Student: The target is an Activator of Hsp90 ATPase homologue 1/2-like C-terminal domain-containing protein from Pseudomonadota, and the design is a 66-residue minibinder.

Target sequence: MSATVPSLTLVRRLRAPPARVFEAWSSAEGLAGWFGPHHTRVEAAEVDARAGGRFRVVLREDNGARHEVGGRYTEVTPGEGLAFTWAWHSAPERESRVTIRLRAVAEGTELTLTHDRFADADTAGRHRRGWTESLERLAALVEGHGA

Starting binder: NNALIKVKLEKIDGYYVMFLQTEHIVEIDLPKSDVEGKSRDEIKAILARYLAERYGVRVSEIEFLN

In silico complex, binder last:
Amino acid sequence: MSATVPSLTLVRRLRAPPARVFEAWSSAEGLAGWFGPHHTRVEAAEVDARAGGRFRVVLREDNGARHEVGGRYTEVTPGEGLAFTWAWHSAPERESRVTIRLRAVAEGTELTLTHDRFADADTAGRHRRGWTESLERLAALVEGHGA
Amino acid sequence: NNALIKVKLEKIDGYYVMFLQTEHIVEIDLPKSDVEGKSRDEIKAILARYLAERYGVRVSEIEFLN
């Protein structure tokens, strides 16, 4: 492994098939059901989940703070994965990359999220905590329907 | 030991969180069936295999600092 800019990988086992997990990532309605850390809600979402398509999400904190993130899909493979660029509206020059891979496993899906090209380690750490909370919401959404 | 990857391992809220010297963080939810009854060293072996596969290195090139 070479020295690189800060990055993170989260691995989750979800009790839902890959197609259902993919669906939750690939539409505005899907993202609105789970996207964002604790104490936030999706206020707006626009999603064109195809290579070259864009996405935009507005997160609203319980305290009223507003965050907007968007990017462009670089890969969309139904049931298998997505990759997209990632930049907060407040710092559009600090673009990073998210890659989602879905693998069918016994009784569900192994989701691997890689987020790399962060500007610094503190940013990577904050995104780890945010993704951890967000993926717990994803699990609740997709497993609650499949329970 | 000429480890290419040095790892600090923590368990945070049920997740295994590995902090690598290259400022890369890996966080995994290992299934209870994979870890139940296993020692810390056995869990490190599971995690080392994951890292070795992901980064294309040998398990012997991974060193847990704790």

Where do they meet?

Tutor: The binder's third strand pairs with target S7, T9 and V11 through backbone hydrogen bonds, while side chains reach target R12 and helical residues R128, T132 and E136. All structures and outcomes here are computed predictions, with no experimental measurement behind them. Each mutant is compared with the parent, the best design so far.

Student: What happens with the binder mutations Y15→Q/Y50→R? Y15 lies against target R12 and T132 and hydrogen-bonds to E136, while Y50 rests on target V11.

Tutor: That mutant scores below the parent. Q15 only grazes those partners, and R50 forms a salt bridge with target E110 but approaches the likewise positive R13. Lost packing or repulsion could be responsible; the pair doesn't separate them.

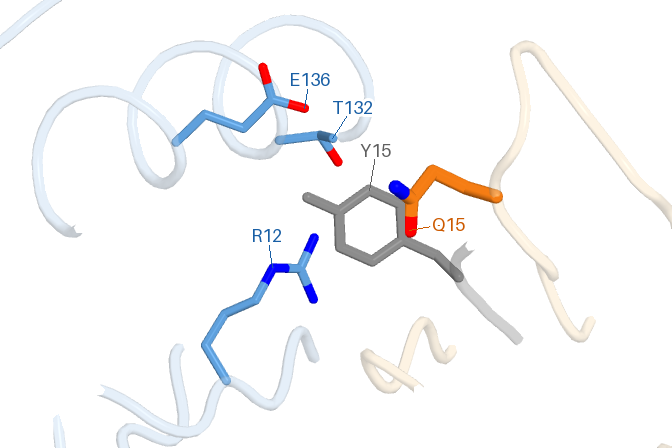
Y15→Q beside target R12, T132 and E136, with the old side chain gray, the new one orange and target residues blue. Dashes in these pictures mark polar contacts in a single prediction; the discussion ignores those that don't recur across predictions.

Student: And D29→Q? In the third strand, D29 pairs with target V11, touches R12 and hydrogen-bonds to the R13 backbone.

Tutor: It scores far below, with no reliable placement on the target. The short, negative aspartate probably suits this arginine-rich spot better than a longer, neutral amide.

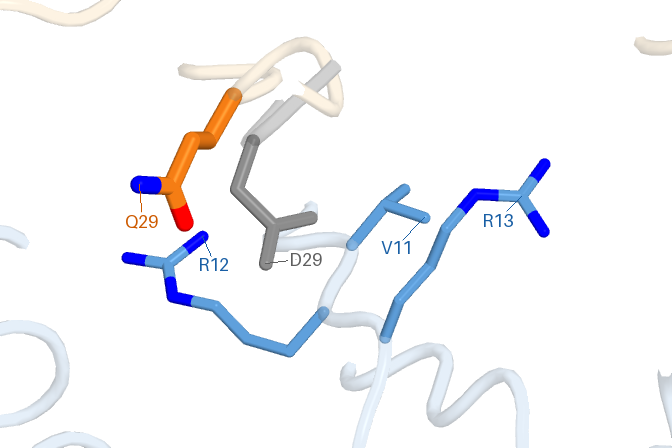
D29→Q laid onto the earlier design's pose, with target V11, R12 and R13.

Student: L20→Q changes a second-strand residue with no steady target contact.

Tutor: The mutant scores far below the parent, and its binding mode is uncertain. Contacts don't explain this; perhaps leucine supports the binder's own fold.

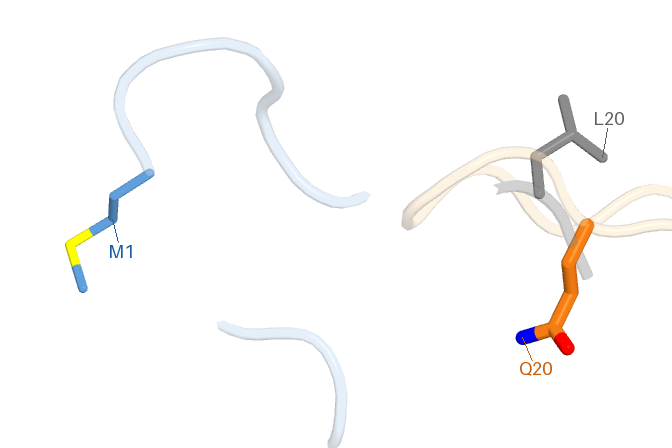
L20→Q near target M1.

Student: What about E23→G? E23 touches target P6 and pairs with the S7 backbone.

Tutor: This scores above the parent and replaces it. G23 only brushes target T4, P6 and S7, and binder H24 loses some contacts too. Glycine might ease backbone strain at the strand's start, but the contacts offer no explanation.

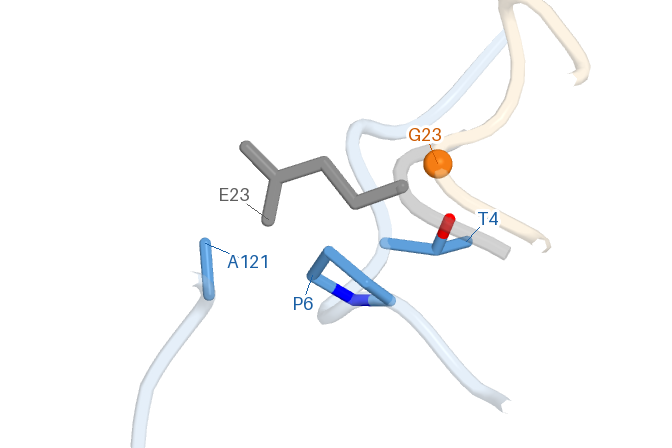
E23→G with target T4, P6 and A121.

Student: S60→E is in a loop that makes no lasting target contact.

Tutor: It scores level with the parent, so S60 stays. Glutamate makes no steady contact either, which probably explains the indifference.

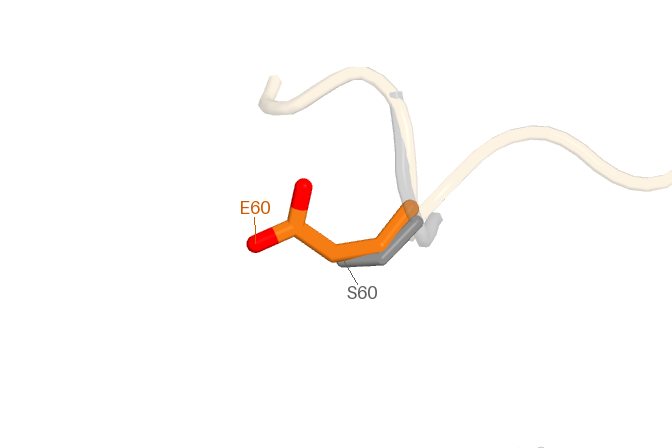
S60→E, with no target residue close enough to draw.

Student: How does Y15→W fare? The second-strand tyrosine lies against target R12, T132 and E136, hydrogen-bonding to the last.

Tutor: Far below the parent. Tryptophan touches the same residues but loses the hydrogen bond, suggesting that an aromatic ring alone is insufficient.

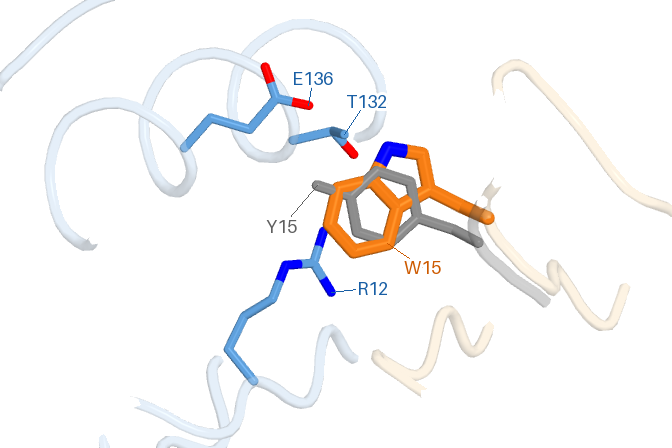
Y15→W with target R12, T132 and E136.

Student: And Y50→F, where the binder's helix rests on target V11?

Tutor: It scores about the same, and Y50 is kept. Phenylalanine still covers V11, so the hydroxyl seems dispensable in this parent.

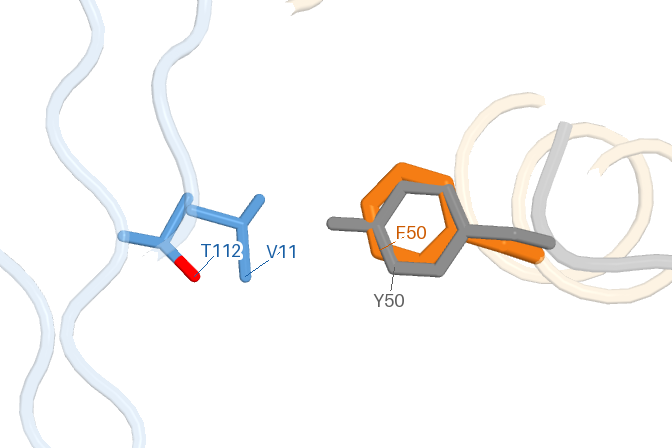
Y50→F with target V11 and T112.

Student: Consider I25→Q/E27→R. I25 pairs with target S7 and T9 and touches L8. E27 pairs with T9 and V11, touches L10, hydrogen-bonds to T132 and forms salt bridges with R12 and R128.

Tutor: Together they score far below the parent, and no dependable complex emerges. Glutamine gives up a greasy, strand-favoring side chain, and arginine brings positive charge toward the target's arginines. Either could contribute.

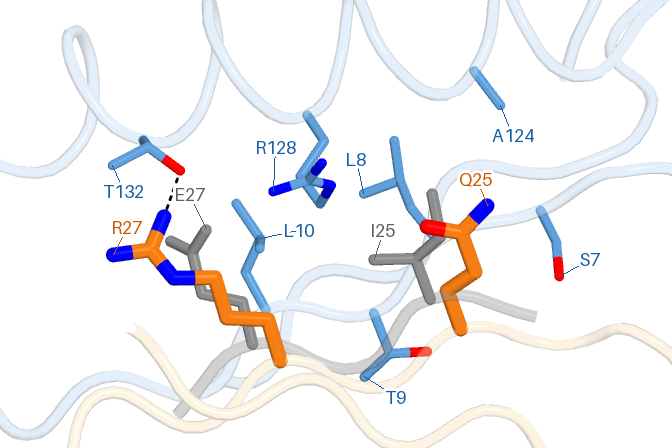
I25→Q/E27→R with target residues including L8, T9, L10, R128 and T132.

Student: What does Y15→I do to the tyrosine's patch of target R12, T132 and E136?

Tutor: The mutant scores far below. Isoleucine only skims R12 and T132, and binder E27 loses its packing against T132. A short, branched hydrocarbon apparently cannot span the patch, and it has no group to hydrogen-bond with E136.

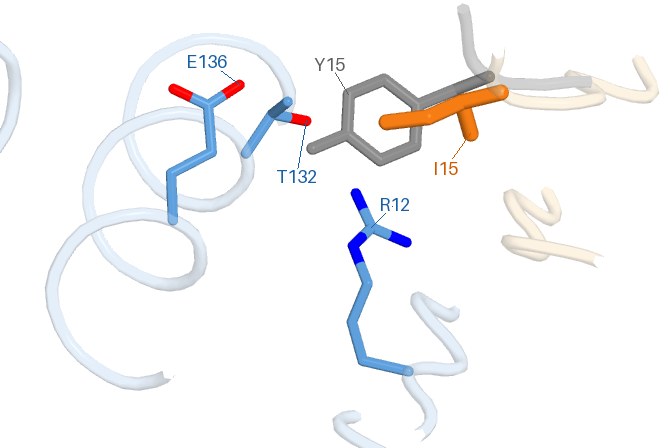
Y15→I with target R12, T132 and E136.

Student: Y15→E puts an acid in place of that ring and its hydrogen bond to target E136.

Tutor: That scores below the parent. The ring's packing disappears and the new carboxylate sits near E136, where like charges probably repel.

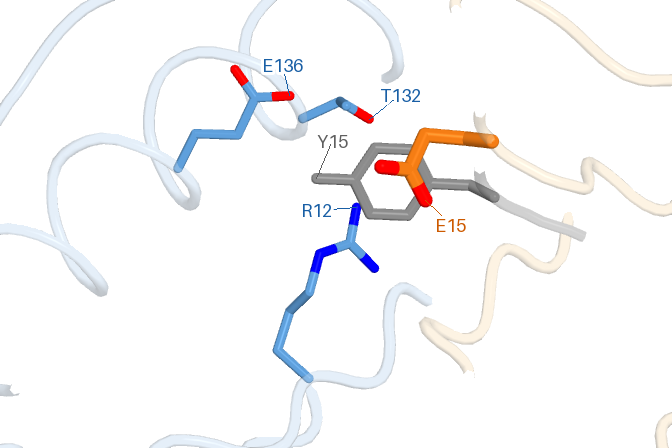
Y15→E with target R12, T132 and E136.

Student: What of I12→D? This first-strand isoleucine just grazes target R128.

Tutor: It scores far below, leaving the binder's position unresolved. So faint a contact hardly accounts for that. Aspartate is a poor strand former and may unsettle the fold, even with an arginine nearby.

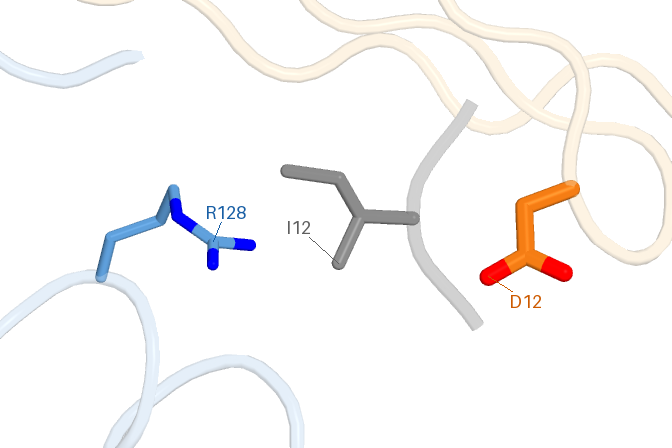
I12→D laid onto the earlier design's pose, with target R128.

Student: And I25→Y? I25 leans on target L8 while its backbone pairs with S7 and T9.

Tutor: Below the parent is where it scores. Tyrosine keeps those contacts and adds target R128, and binder H24 regains contacts, so the list doesn't explain the drop. Compact, branched isoleucine may simply fit this strand better.

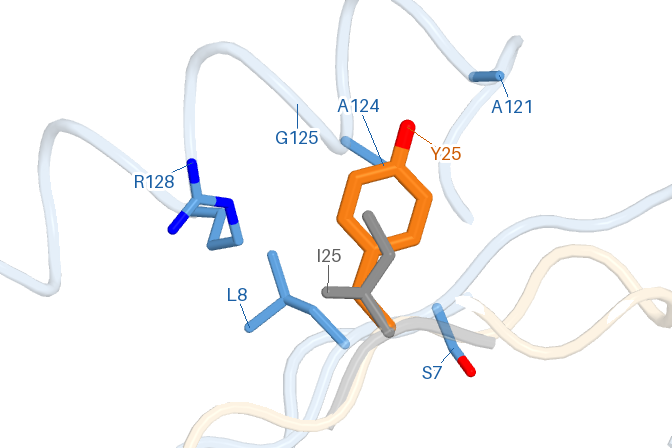
I25→Y with target residues including L8, A124, G125 and R128.

Student: E27→K alters the residue that bridges to target R12 and R128 and hydrogen-bonds to T132.

Tutor: It scores below the parent. Lysine preserves strand pairing and still touches target L10 and T132, but the salt bridges and the T132 hydrogen bond vanish. As the arginine mutant also suggests, this spot seems to prefer negative charge.

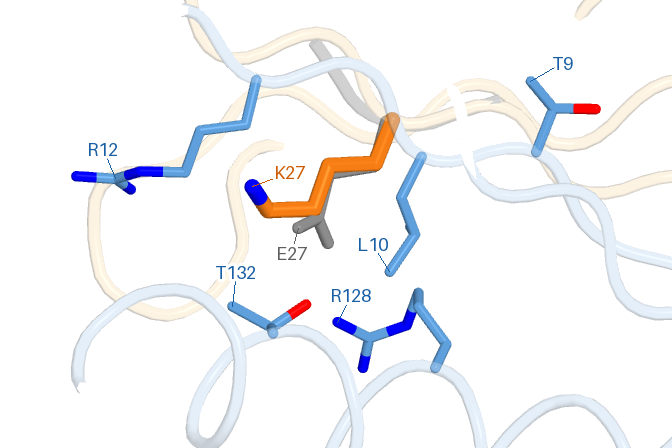
E27→K with target T9, L10, R12, R128 and T132.

Student: What about R54→V, in the binder's helix? R54 touches target T9 and hydrogen-bonds to it and T114.

Tutor: The mutant scores above and becomes the parent. Valine keeps the T9 packing without those hydrogen bonds. Elsewhere, binder D34 gains a salt bridge and Y50 a hydrogen bond, both with target R13, though D29 loses its bond to that residue's backbone. A smaller, uncharged side chain may let the helix settle better.

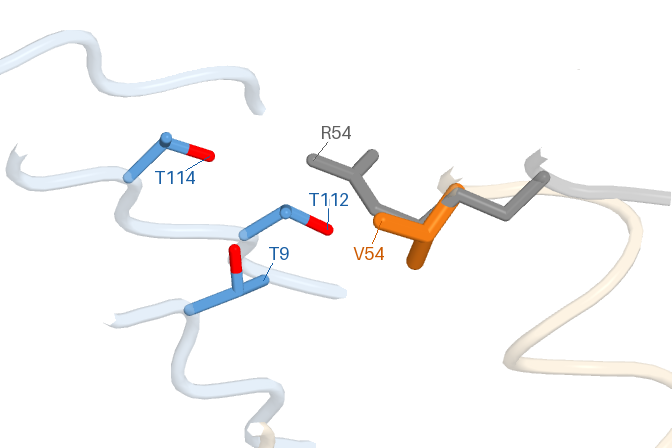
R54→V with target T9, T112 and T114.

Student: V17→F enlarges a second-strand residue that lightly touches target R128.

Tutor: It scores far below the parent. The binder shifts, F17 finds no steady partner, binder Y15 leaves target R12, and binder H24 loses contacts with target P6 and S7. The ring is plausibly too bulky for the original arrangement.

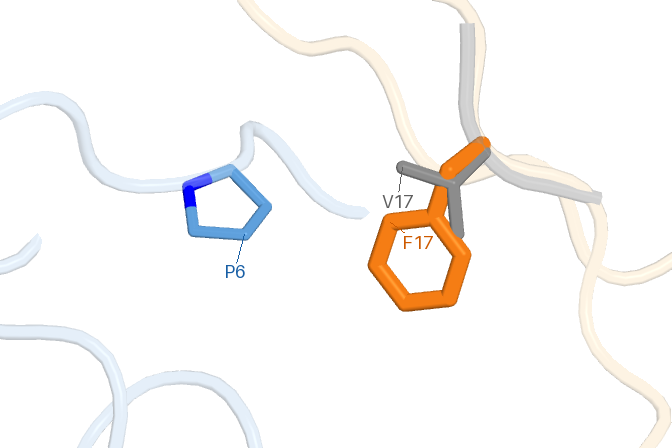
V17→F with the old binder laid onto the new pose, and target P6.

Student: And E27→K/Y50→F? E27 still bridges to target R12 and R128, while Y50 now hydrogen-bonds to target R13 and E110 besides touching V11.

Tutor: The pair scores far below, without a trustworthy docked arrangement. Lysine alone was already costly. Phenylalanine was neutral earlier, but here it removes a hydroxyl that has acquired partners, so the losses may compound.

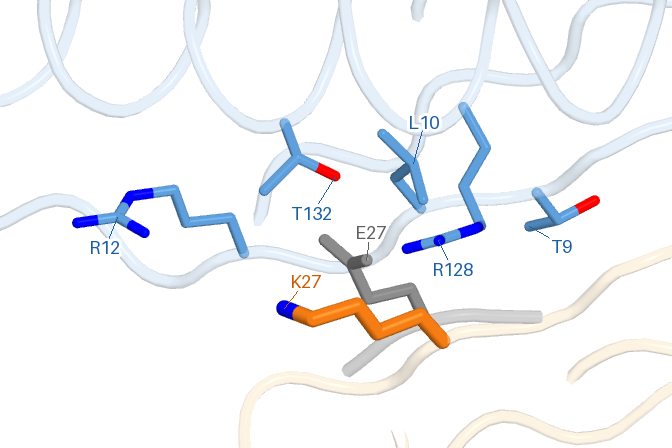
E27→K with target T9, L10, R12, R128 and T132.

Student: How about Y15→D/T22→L? Y15 covers target R12, T132 and E136, and T22, in a loop, brushes target P6.

Tutor: This mutant scores far below the parent, and the prediction cannot place it with confidence. Losing the ring and putting an acid near E136 would fit the other results at position 15, but leucine's share is unknown.

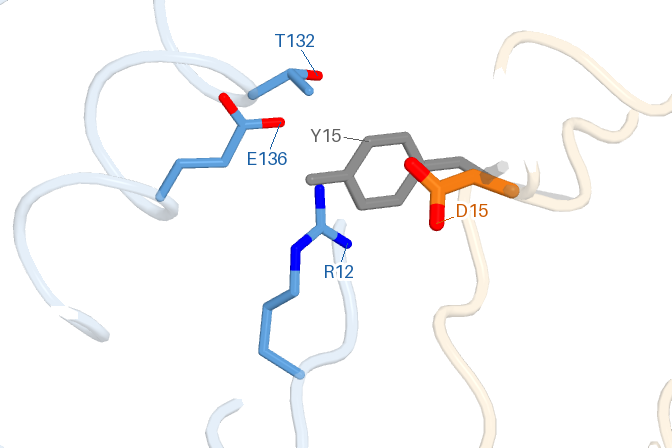
Y15→D laid onto the earlier design's pose, with target R12, T132 and E136.

Student: What happens with H24→D/V54→I? H24 touches target P6 and hydrogen-bonds to S7, and V54 rests on target T9.

Tutor: It scores above the parent and takes its place. D24 keeps the hydrogen bonds and lies against S7 instead of P6. I54 lightly touches T9 and V11, and binder Y50 now presses against target E110. The fit may be snugger, but neither mutation can be credited alone.

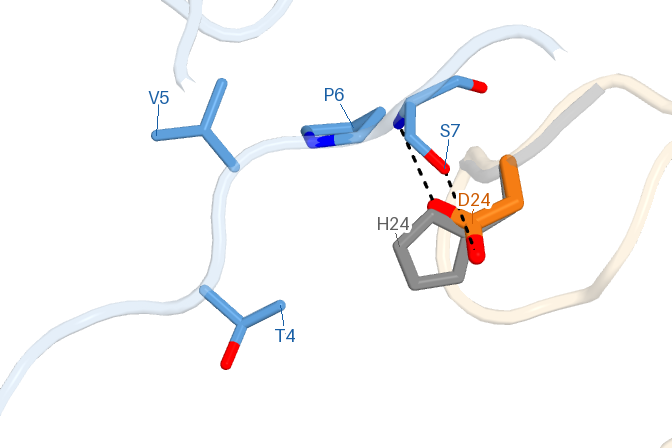
H24→D with target T4, V5, P6 and S7.

Student: Which design is best overall?

Tutor: That one, carrying E23→G/H24→D/R54→I relative to the start. It scores far above the starting design and has a confidently predicted interface.

Its sequence: NNALIKVKLEKIDGYYVMFLQTGDIVEIDLPKSDVEGKSRDEIKAILARYLAEIYGVRVSEIEFLN

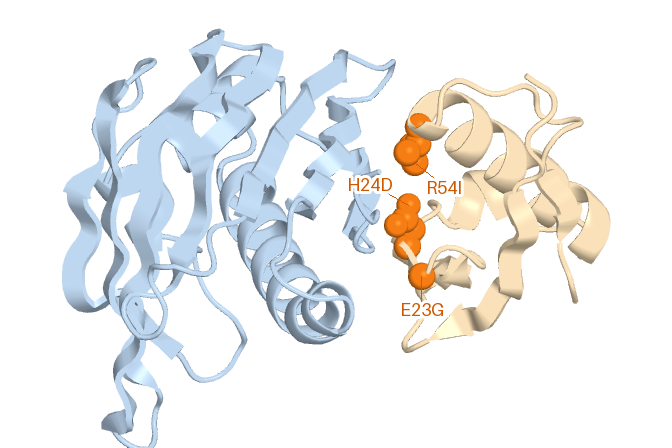
The final complex, with the target pale blue, the binder pale orange and side chains that differ from the start as orange spheres.

Student: So what does this target want from a binder?

Tutor: The predictions favor a strand that pairs with target S7, T9 and V11 through binder positions 25, 27 and 29. Those positions do best with isoleucine against target L8, glutamate reaching R12 and R128, and aspartate beside R12. At binder position 15, tyrosine beats every replacement tried, probably by combining ring packing with a hydrogen bond to target E136.

Around that core, the predictions favor glycine at 23 and a modest hydrophobic residue at 54, with D24 hydrogen-bonding to target S7. The best model also has binder Y50 reaching target V11, R13 and E110, and salt bridges from binder D34 to target R13 and binder E53 to target R103, though D34 and E53 were never varied.

They disfavor positive charge at 27, acid at 15, large rings at 17 or 25, and polar replacements for binder I12 and L20, which seem to matter despite having little contact with the target.